Engineer: A phenylalanine on a loop of the target sits against two helices of the binder. The target is a PPOX class F420-dependent oxidoreductase from an Acidimicrobiia bacterium, and the binder is an 89-residue minibinder.

Target sequence: MLTDKARRLAEGANYAVVSSVLPSGQPQSHVMWVDTDGSDILINTLEGRQKLKNMEANPLVTITIINGTDFFDWVEIRGRVTSIEDGEAATAHIDKLSEQYFGGPFGGPRSPRAILRIKPERIVEHEPG

Starting binder: DYREAFGLDPTPEQLEGVDEFAEASGSSLVAAFLYMLYQFRREERRARRSGSGRAAREIARKRAQYIARIEKHFDDPEEIYIMKQALYQ

Here is the predicted structure of the unmutated complex.
């Protein structure tokens, strides 16, 4: 279940690092935009990318979201992918993410894309000291 | 050294915080980028408040340098797009 802090950070223009697992077992990390429906974390990626292949093969994901105005204020969300949705919904979602972070439509490749839904299982909160 | 990738000089306390985030996020390079972004945004806000044309040109020069470093050290085009967009917020 998302904490209040994790939800607040996921709803803003706060950058996230998504760590997925390669076939070798090696973690691979990428900066990504995130949002939330209040319960789960949503991410969006172009199909054919290694990170999508990782998450299709191994659902374990760690998402670290950092407060855009305080680098020492962040949350670590350990969870798993519970669904992957493609099609027009995924294309609409990248525009929604672009609006949240940049304030305008997405200027990159629009399709084929996927939404990955990540259910939180453990949340570690970091407060500035 | 990820600090050298972006020309950063954190204090020991700041370095400890960056190292903690790098460990949690799984990437020292990504942590350096996000720390650089945080510092850049602070500097940009200060420059904007000053109203100084010199400060604004300094910010534009730094942004261009950071864009070049992002393109040098990262290879996922969408990640690069996202990182570059962040420098214009």
């Amino acid at each position: 279940m998302l904490t209040d802090k994790a939800r607040r950070l996921a709803e803003g223009a706060n950058y996230a690092v998504v760590s997925s697992v390669l076939p070798s077992g090696q973690p691979q990390s990428h900066v990504m935009w995130v949002d939330t429906d209040g319960s789960d974390i949503l991410i969006n990626t172009l199909e054919g990318r290694q990170k999508l292949k990782n998450m299709e093969a191994n659902p374990l994901v760690t998402i670290t979201i950092i407060n855009g105005t305080d680098f020492f204020d962040w949350v670590e969300i350990r969870g798993r992918v519970t669904s992957i949705e493609d099609g027009e919904a995924a294309t609409a979602h990248i525009d929604k993410l672009s609006e949240q972070y940049f304030g305008g439509p997405f200027g990159g490749p629009r399709s084929p894309r996927a939404i990955l839904r990540i259910k939180p299982e453990r949340i570690v909160e970091h407060e500035p000291g | 050294d990820y600090r050298e990738a972006f020309g950063l000089d954190p204090t020991p306390e700041q370095l400890e915080g960056v190292d903690e985030f790098a460990e949690a996020s799984g990437s020292s390079l990504v942590a350096a980028f996000l720390y650089m972004l945080y510092q850049f945004r602070r500097e940009e806000r200060r420059a904007r408040r000053s109203g100084s044309g010199r400060a604004a040109r300094e910010i534009a020069r730094k942004r261009a340098q950071y864009i070049a470093r992002i393109e040098k050290h990262f290879d996922d085009p969408e990640e690069i797009y996202i990182m570059k967009q962040a420098l214009y917020q």

Analyst: That residue is target Phe71, which meets binder helices 2 and 3. Binder helix 5 lies along target Val31, Trp33 and Phe106. Every structure and outcome here comes from a prediction model, and none is measured in an assay.

Engineer: Take the binder substitutions Leu34Val, Ile82Val and Gln89Met. Is this trial bad news for binding?

Analyst: Yes, predicted binding suffers greatly. The shorter valines lose reach, 34 in helix 3 to target Ile66 and 82 in helix 5 to target Tyr15. At the binder's tip, Met89 rests on target Tyr101 but gives up glutamine's hydrogen bonds.

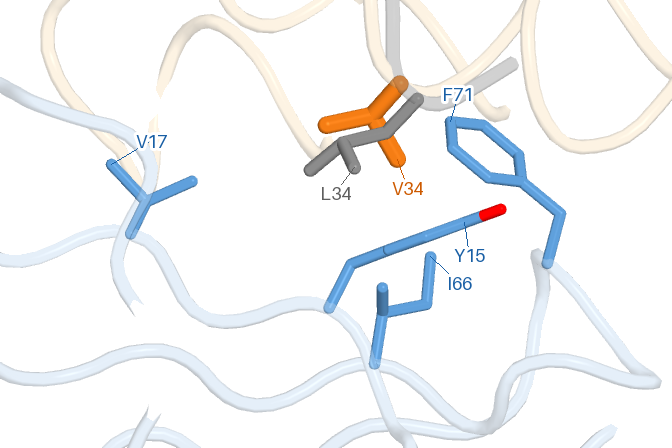
Leu34Val near target Tyr15, Ile66 and Phe71, with the old side chain gray, the new one orange and target residues blue. The close-ups each come from a single predicted structure, whose polar contacts are dashed; the discussion ignores those that don't recur across predictions.

Engineer: How would you characterise Arg41Met, Asp76Gly and Ile82Gln?

Analyst: Strongly unfavourable in the prediction, with no reliable placement of the binder. Glycine cannot keep loop residue Asp76's salt bridge to target Lys51, and glutamine puts a polar group where Ile82 meets target Tyr15 and Trp33. Either could matter, as could losing Arg41, which only grazes the target.

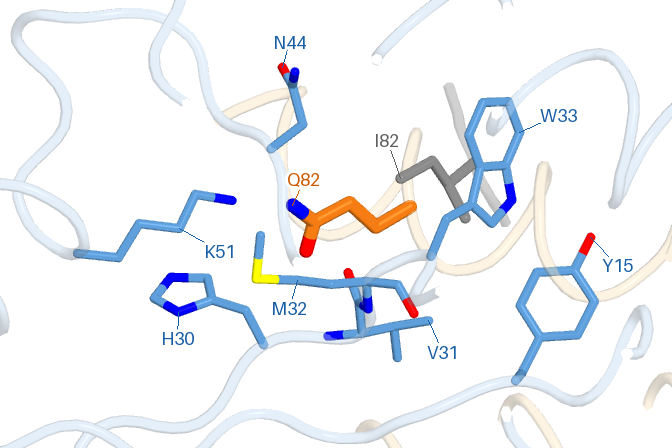
Ile82Gln laid onto the earlier pose, near target Tyr15, Val31 and Trp33.

Engineer: Does Gln14Phe with Glu20Tyr and Gln89Leu outperform the parent sequence?

Analyst: No, it is predicted to underperform. In helix 2, Tyr20 gains hydrogen bonds to target Trp74 and His126, but neighbouring Phe21 leaves target Val17 and Thr64. Neither Phe14 nor Leu89 holds a contact. The new bonds may come at the expense of existing packing.

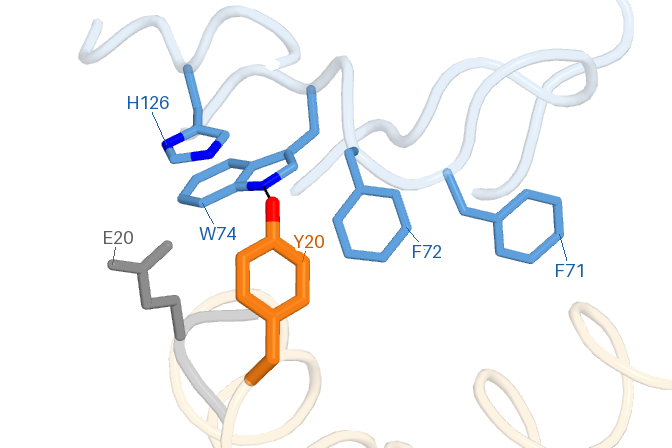
Glu20Tyr near target Phe72, Trp74 and His126.

Engineer: Is Gln14Glu with Tyr35Phe and Gln89Glu better, worse or the same?

Analyst: Better, as modelled, and it becomes the parent sequence. The contacts don't explain why. Phe35, in helix 3, keeps target Phe71 but leaves target Phe72, which Glu14 now only brushes. Glu89 loses the hydrogen bonds to target Tyr15 and Tyr101, so those appear dispensable.

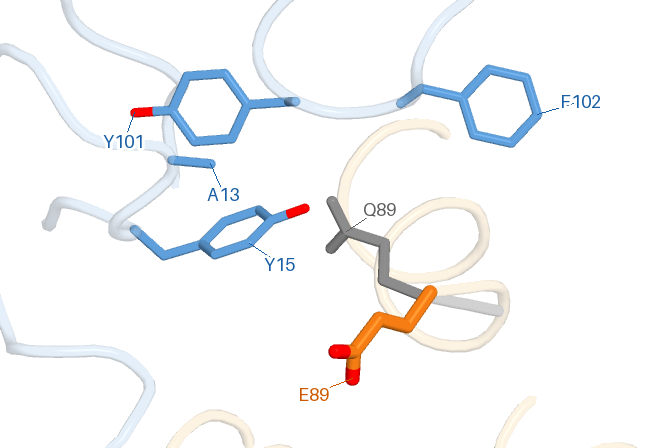
Gln89Glu near target Tyr15, Tyr101 and Phe102.

Engineer: Do Gly17Ala, Glu78Gln and Gln85Val impair binding?

Analyst: Yes, predicted binding is impaired. Ala17 adds contact with target Phe71 and Phe72, and Val85 keeps target Phe102. Gln78, in helix 5, replaces the salt bridge to target Arg113 with neutral hydrogen bonding, so the lost charge is a plausible cost.

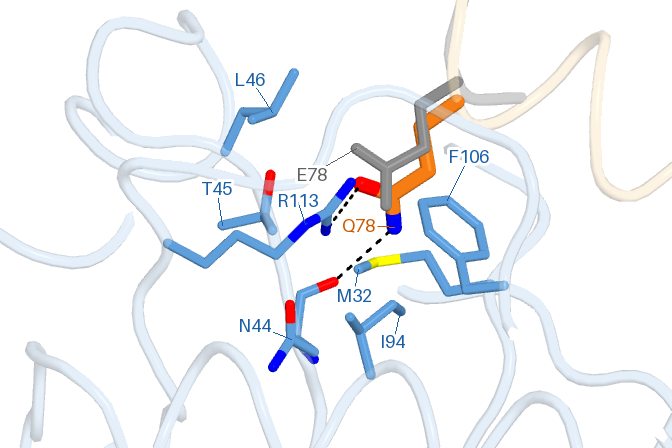
Glu78Gln near target Asn44 and Arg113.

Engineer: Do Gly17Ala, Tyr38Val and Glu89Arg push affinity up or down?

Analyst: Up, in the prediction, and this becomes the parent sequence. Val38, in helix 3, keeps tyrosine's contacts with target Thr69, Asp70 and Phe71 and adds target Tyr15 and Gly68. A compact side chain may let the helix sit closer to that loop. Ala17 leans on target Phe72, while Arg89 makes only glancing contact. No substitution can take sole credit.

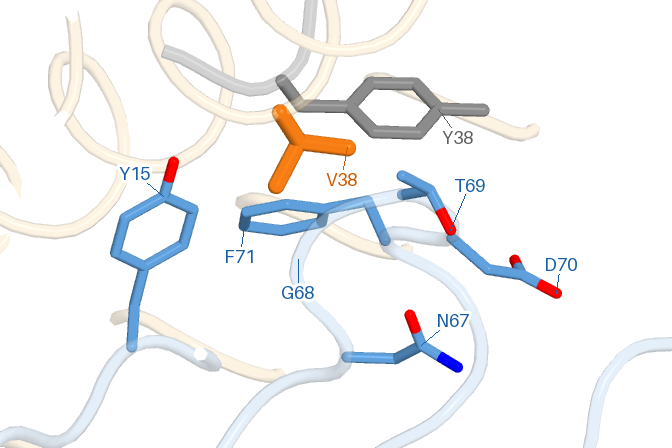
Tyr38Val near target Tyr15 and the loop from Asn67 to Phe71.

Engineer: Are Glu13Phe, Ala31Val and Arg41Glu bad news?

Analyst: Yes, predicted binding falls sharply. In the parent sequence, Arg41 of helix 3 hydrogen-bonds to target Tyr15 and the target Ala13 backbone, and lies against target Gly68 and Thr69. Glutamate keeps only Tyr15, probably because it is shorter and cannot donate to a backbone carbonyl. Phe13 stays on target Phe72, and binder Val31 makes no lasting contact.

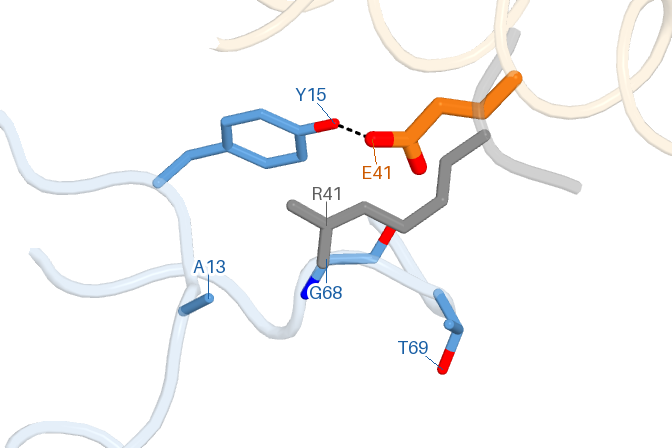
Arg41Glu near target Ala13, Tyr15, Gly68 and Thr69.

Engineer: What is the effect of Glu13Met, Glu14Phe and Arg41Trp?

Analyst: Very unfavourable for computed binding. Trp41 covers target Tyr15 and Gly68 but makes none of arginine's hydrogen bonds. Met13 and Phe14 both leave target Phe72, and binder Val18 and Phe21 come off target Phe71. Extra hydrophobic bulk does not seem to buy packing here.

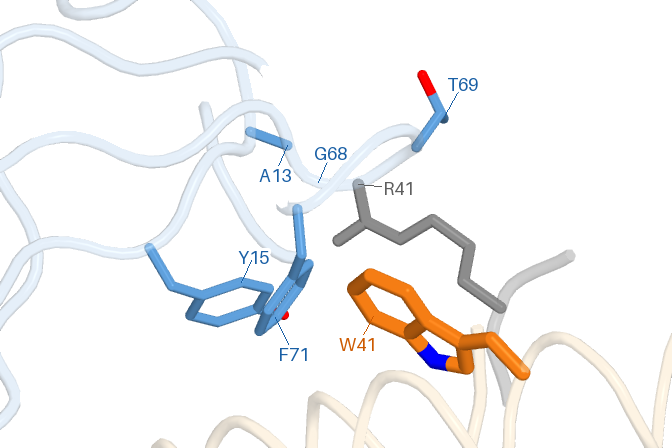
Arg41Trp near target Ala13, Tyr15 and Gly68.

Engineer: Does Ala31Leu with Leu37Val and Ala86Tyr beat the parent sequence?

Analyst: No, it is predicted to fall far behind. Val37 keeps target Tyr15, and Tyr86 in helix 5 adds target Tyr101 and a hydrogen bond to the target Asn14 backbone. Leu31, in helix 3, reaches target Phe71, but binder Val18 and Phe21 lose it, which suggests crowding.

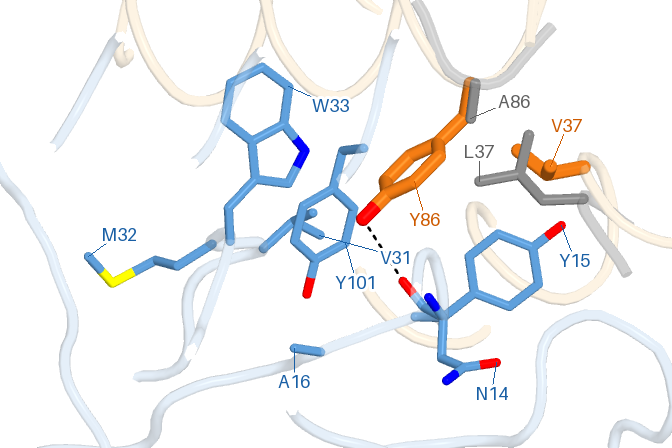
Ala86Tyr and Leu37Val near target Asn14, Tyr15 and Tyr101.

Engineer: Phe35Leu, Leu37Phe and Arg45Met are all in helix 3. Better, worse or the same?

Analyst: Much worse, as modelled. Leu35 keeps target Phe71, Phe37 keeps target Tyr15, and Met45 loses only a faint touch on target Thr69. However, binder Phe21 leaves target Phe71, and Arg41 loses its hydrogen bond to target Tyr15. The new shapes may disturb their neighbours.

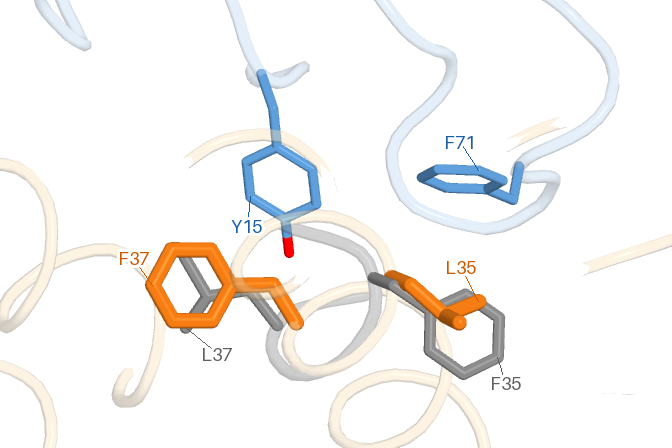
Leu37Phe and Phe35Leu near target Tyr15 and Phe71.

Engineer: Do Ala31Tyr, Leu34Met and Pro77Trp harm binding?

Analyst: Yes, severely in the prediction, which finds no dependable pose. In the parent sequence, Ala31 sits near target Phe71, Leu34 on target Tyr15, and Pro77 of helix 5 near target Arg49. The large rings may not fit, but without a pose that is a guess.

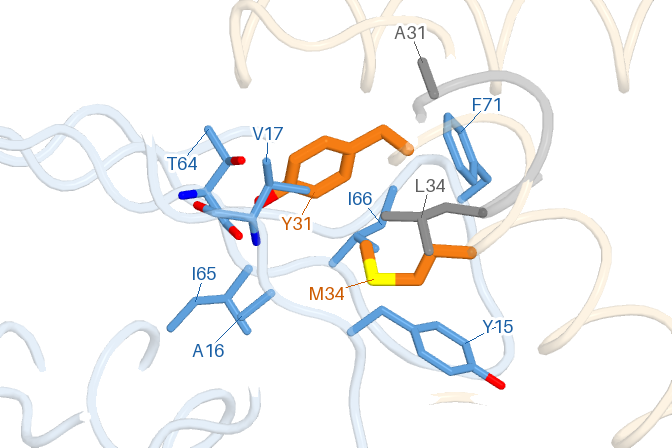
Leu34Met and Ala31Tyr laid onto the earlier pose, near target Tyr15, Ile66 and Phe71.

Engineer: Which way do Ala24Ser, Pro77Phe and Met83Leu move affinity?

Analyst: Far down, by the prediction. Ser24 stays on target Trp74, Leu83 stays on target Val31, and Phe77 gains target Gly108 and Pro109. New salt bridges form elsewhere, although Arg41 packs less against target Tyr15. The contacts don't account for so large a drop.

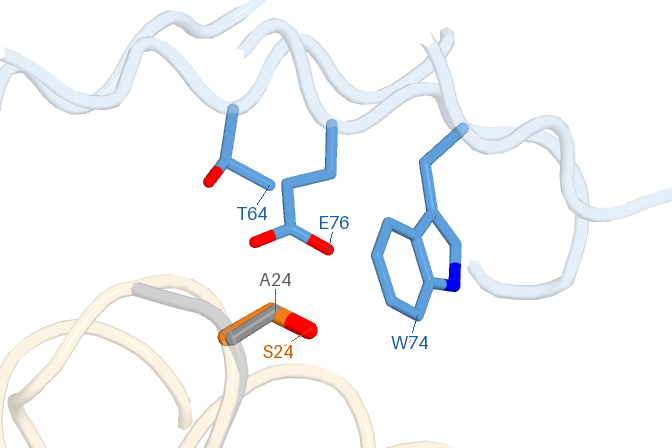
Ala24Ser near target Thr64, Trp74 and Glu76.

Engineer: Do Phe35Met, Tyr81Trp and Ile82Val spell trouble?

Analyst: Yes, predicted binding suffers badly, and the pose is uncertain. Phe35's ring on target Phe71 is gone. So is Tyr81, which packs against target Trp33 and Phe106 and hydrogen-bonds to the target Gly107 backbone, something tryptophan's different geometry may prevent. Val82 also offers target Val31, Met32 and Trp33 less surface.

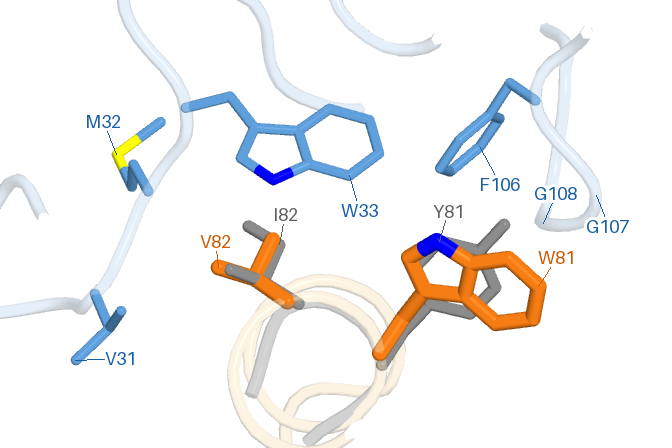
Tyr81Trp and Ile82Val near target Val31, Trp33, Phe106 and Gly107.

Engineer: How do you rate Ala5Leu, Val38Tyr and Arg57Ala?

Analyst: Unfavourable: predicted binding declines. Restored Tyr38 lacks valine's contacts with target Tyr15 and Gly68, and Arg41 loses its hydrogen bonds. Positions 5 and 57 make no steady target contact, so the bulkier 38 is the likeliest cause, though effects on the fold remain possible.

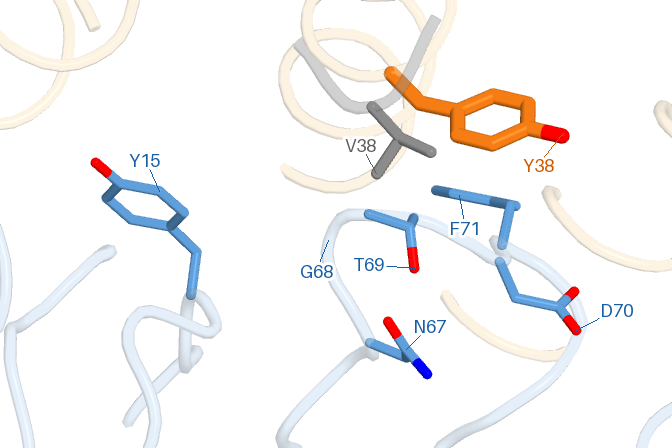
Val38Tyr near target Tyr15, Gly68 and Phe71.

Engineer: Does Arg41Gln with Asp76Glu and Glu79Trp outperform the parent sequence?

Analyst: No, it is predicted to do far worse, with no trustworthy pose. Gln41 lacks arginine's reach, and Glu76 lengthens the acid that pairs with target Lys51. Trp79 puts a bulky ring where helix 5's glutamate hydrogen-bonds to the target Val31 backbone. Their effects can't be separated.

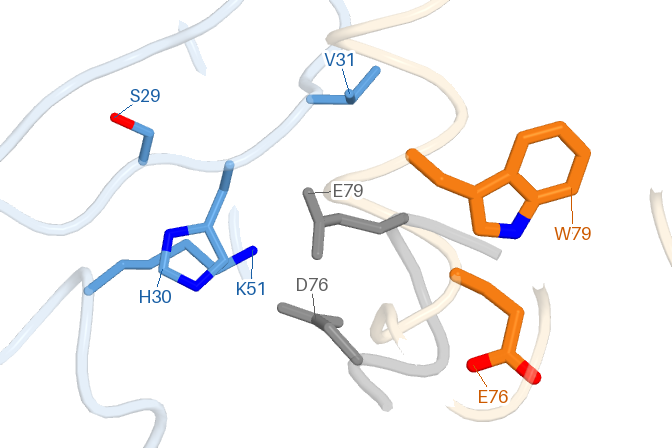
Asp76Glu and Glu79Trp laid onto the earlier pose, near target His30, Val31 and Lys51.

Engineer: Is Glu14Asp with Leu37Ile and Arg89Lys better, worse or unchanged?

Analyst: Worse, as computed, although each substitution is conservative. Asp14 pulls back from target Phe72, while Lys89 settles on target Phe102. Ile37 keeps target Tyr15, but Arg41, a helical turn away, loses its hydrogen bonds. Isoleucine's branching may unsettle that arrangement.

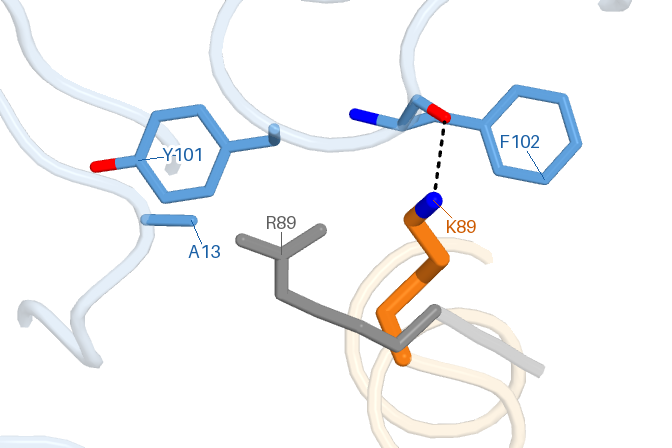
Arg89Lys near target Ala13, Tyr101 and Phe102.

Engineer: Do Glu14Met, Leu34Phe and Pro77Asp impair binding?

Analyst: Yes, greatly, according to the prediction. Phe34 spreads from target Tyr15 to target Val17, Ile66 and Phe71, and Asp77 gains a salt bridge to target Arg49. Yet Met14 only skims target Phe72, and Val38 leaves target Gly68, Thr69 and Asp70. The larger ring may prop helix 3 away from that loop.

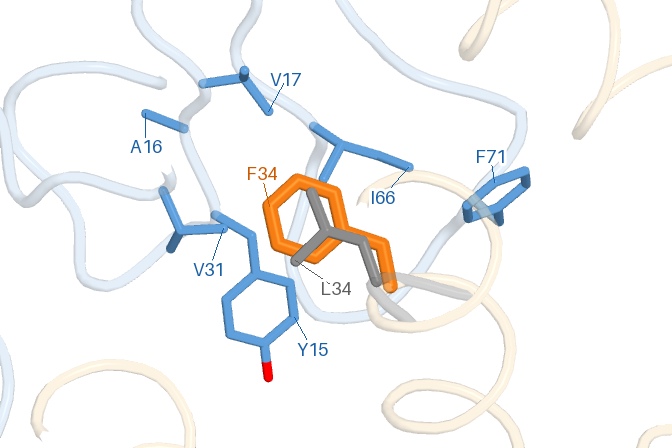
Leu34Phe near target Tyr15, Val17, Ile66 and Phe71.

Engineer: Which design is best overall?

Analyst: The one carrying Gln14Glu, Gly17Ala, Tyr35Phe, Tyr38Val and Gln89Arg relative to the start. It is predicted to bind far better than the starting binder, with a confidently modelled interface.

Final binder: DYREAFGLDPTPEELEAVDEFAEASGSSLVAAFLFMLVQFRREERRARRSGSGRAAREIARKRAQYIARIEKHFDDPEEIYIMKQALYR

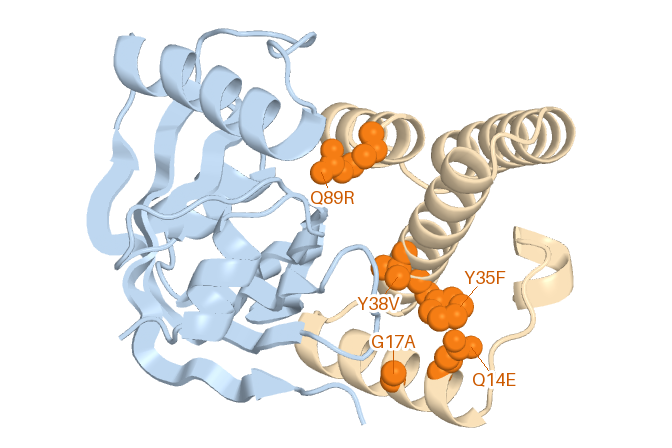
The final complex, with the target pale blue, the binder pale orange and side chains that differ from the start as orange spheres.

Engineer: What does this target want from a binder?

Analyst: The predictions favor close-fitting nonpolar side chains around target Phe71, Phe72 and Trp74: binder Ala17, Val18, Phe21, Ala24 and Phe35. Near target Tyr15 and the adjacent loop, they favor Leu34, Leu37, a compact Val38 and a long hydrogen-bond donor, Arg41. Across the site, they favor keeping Tyr81 and Ile82 against target Trp33, Glu79 at the target Val31 backbone, and the acids Asp76 and Glu78 opposite target Lys51 and Arg113.

They disfavor variants that enlarge binder 31, 34 or 38, shrink 82, or replace Arg41 or Pro77. Because the substitutions come in groups, these single-position preferences are inferences. Be wary of any new contact that displaces the packing around target Phe71 and Tyr15.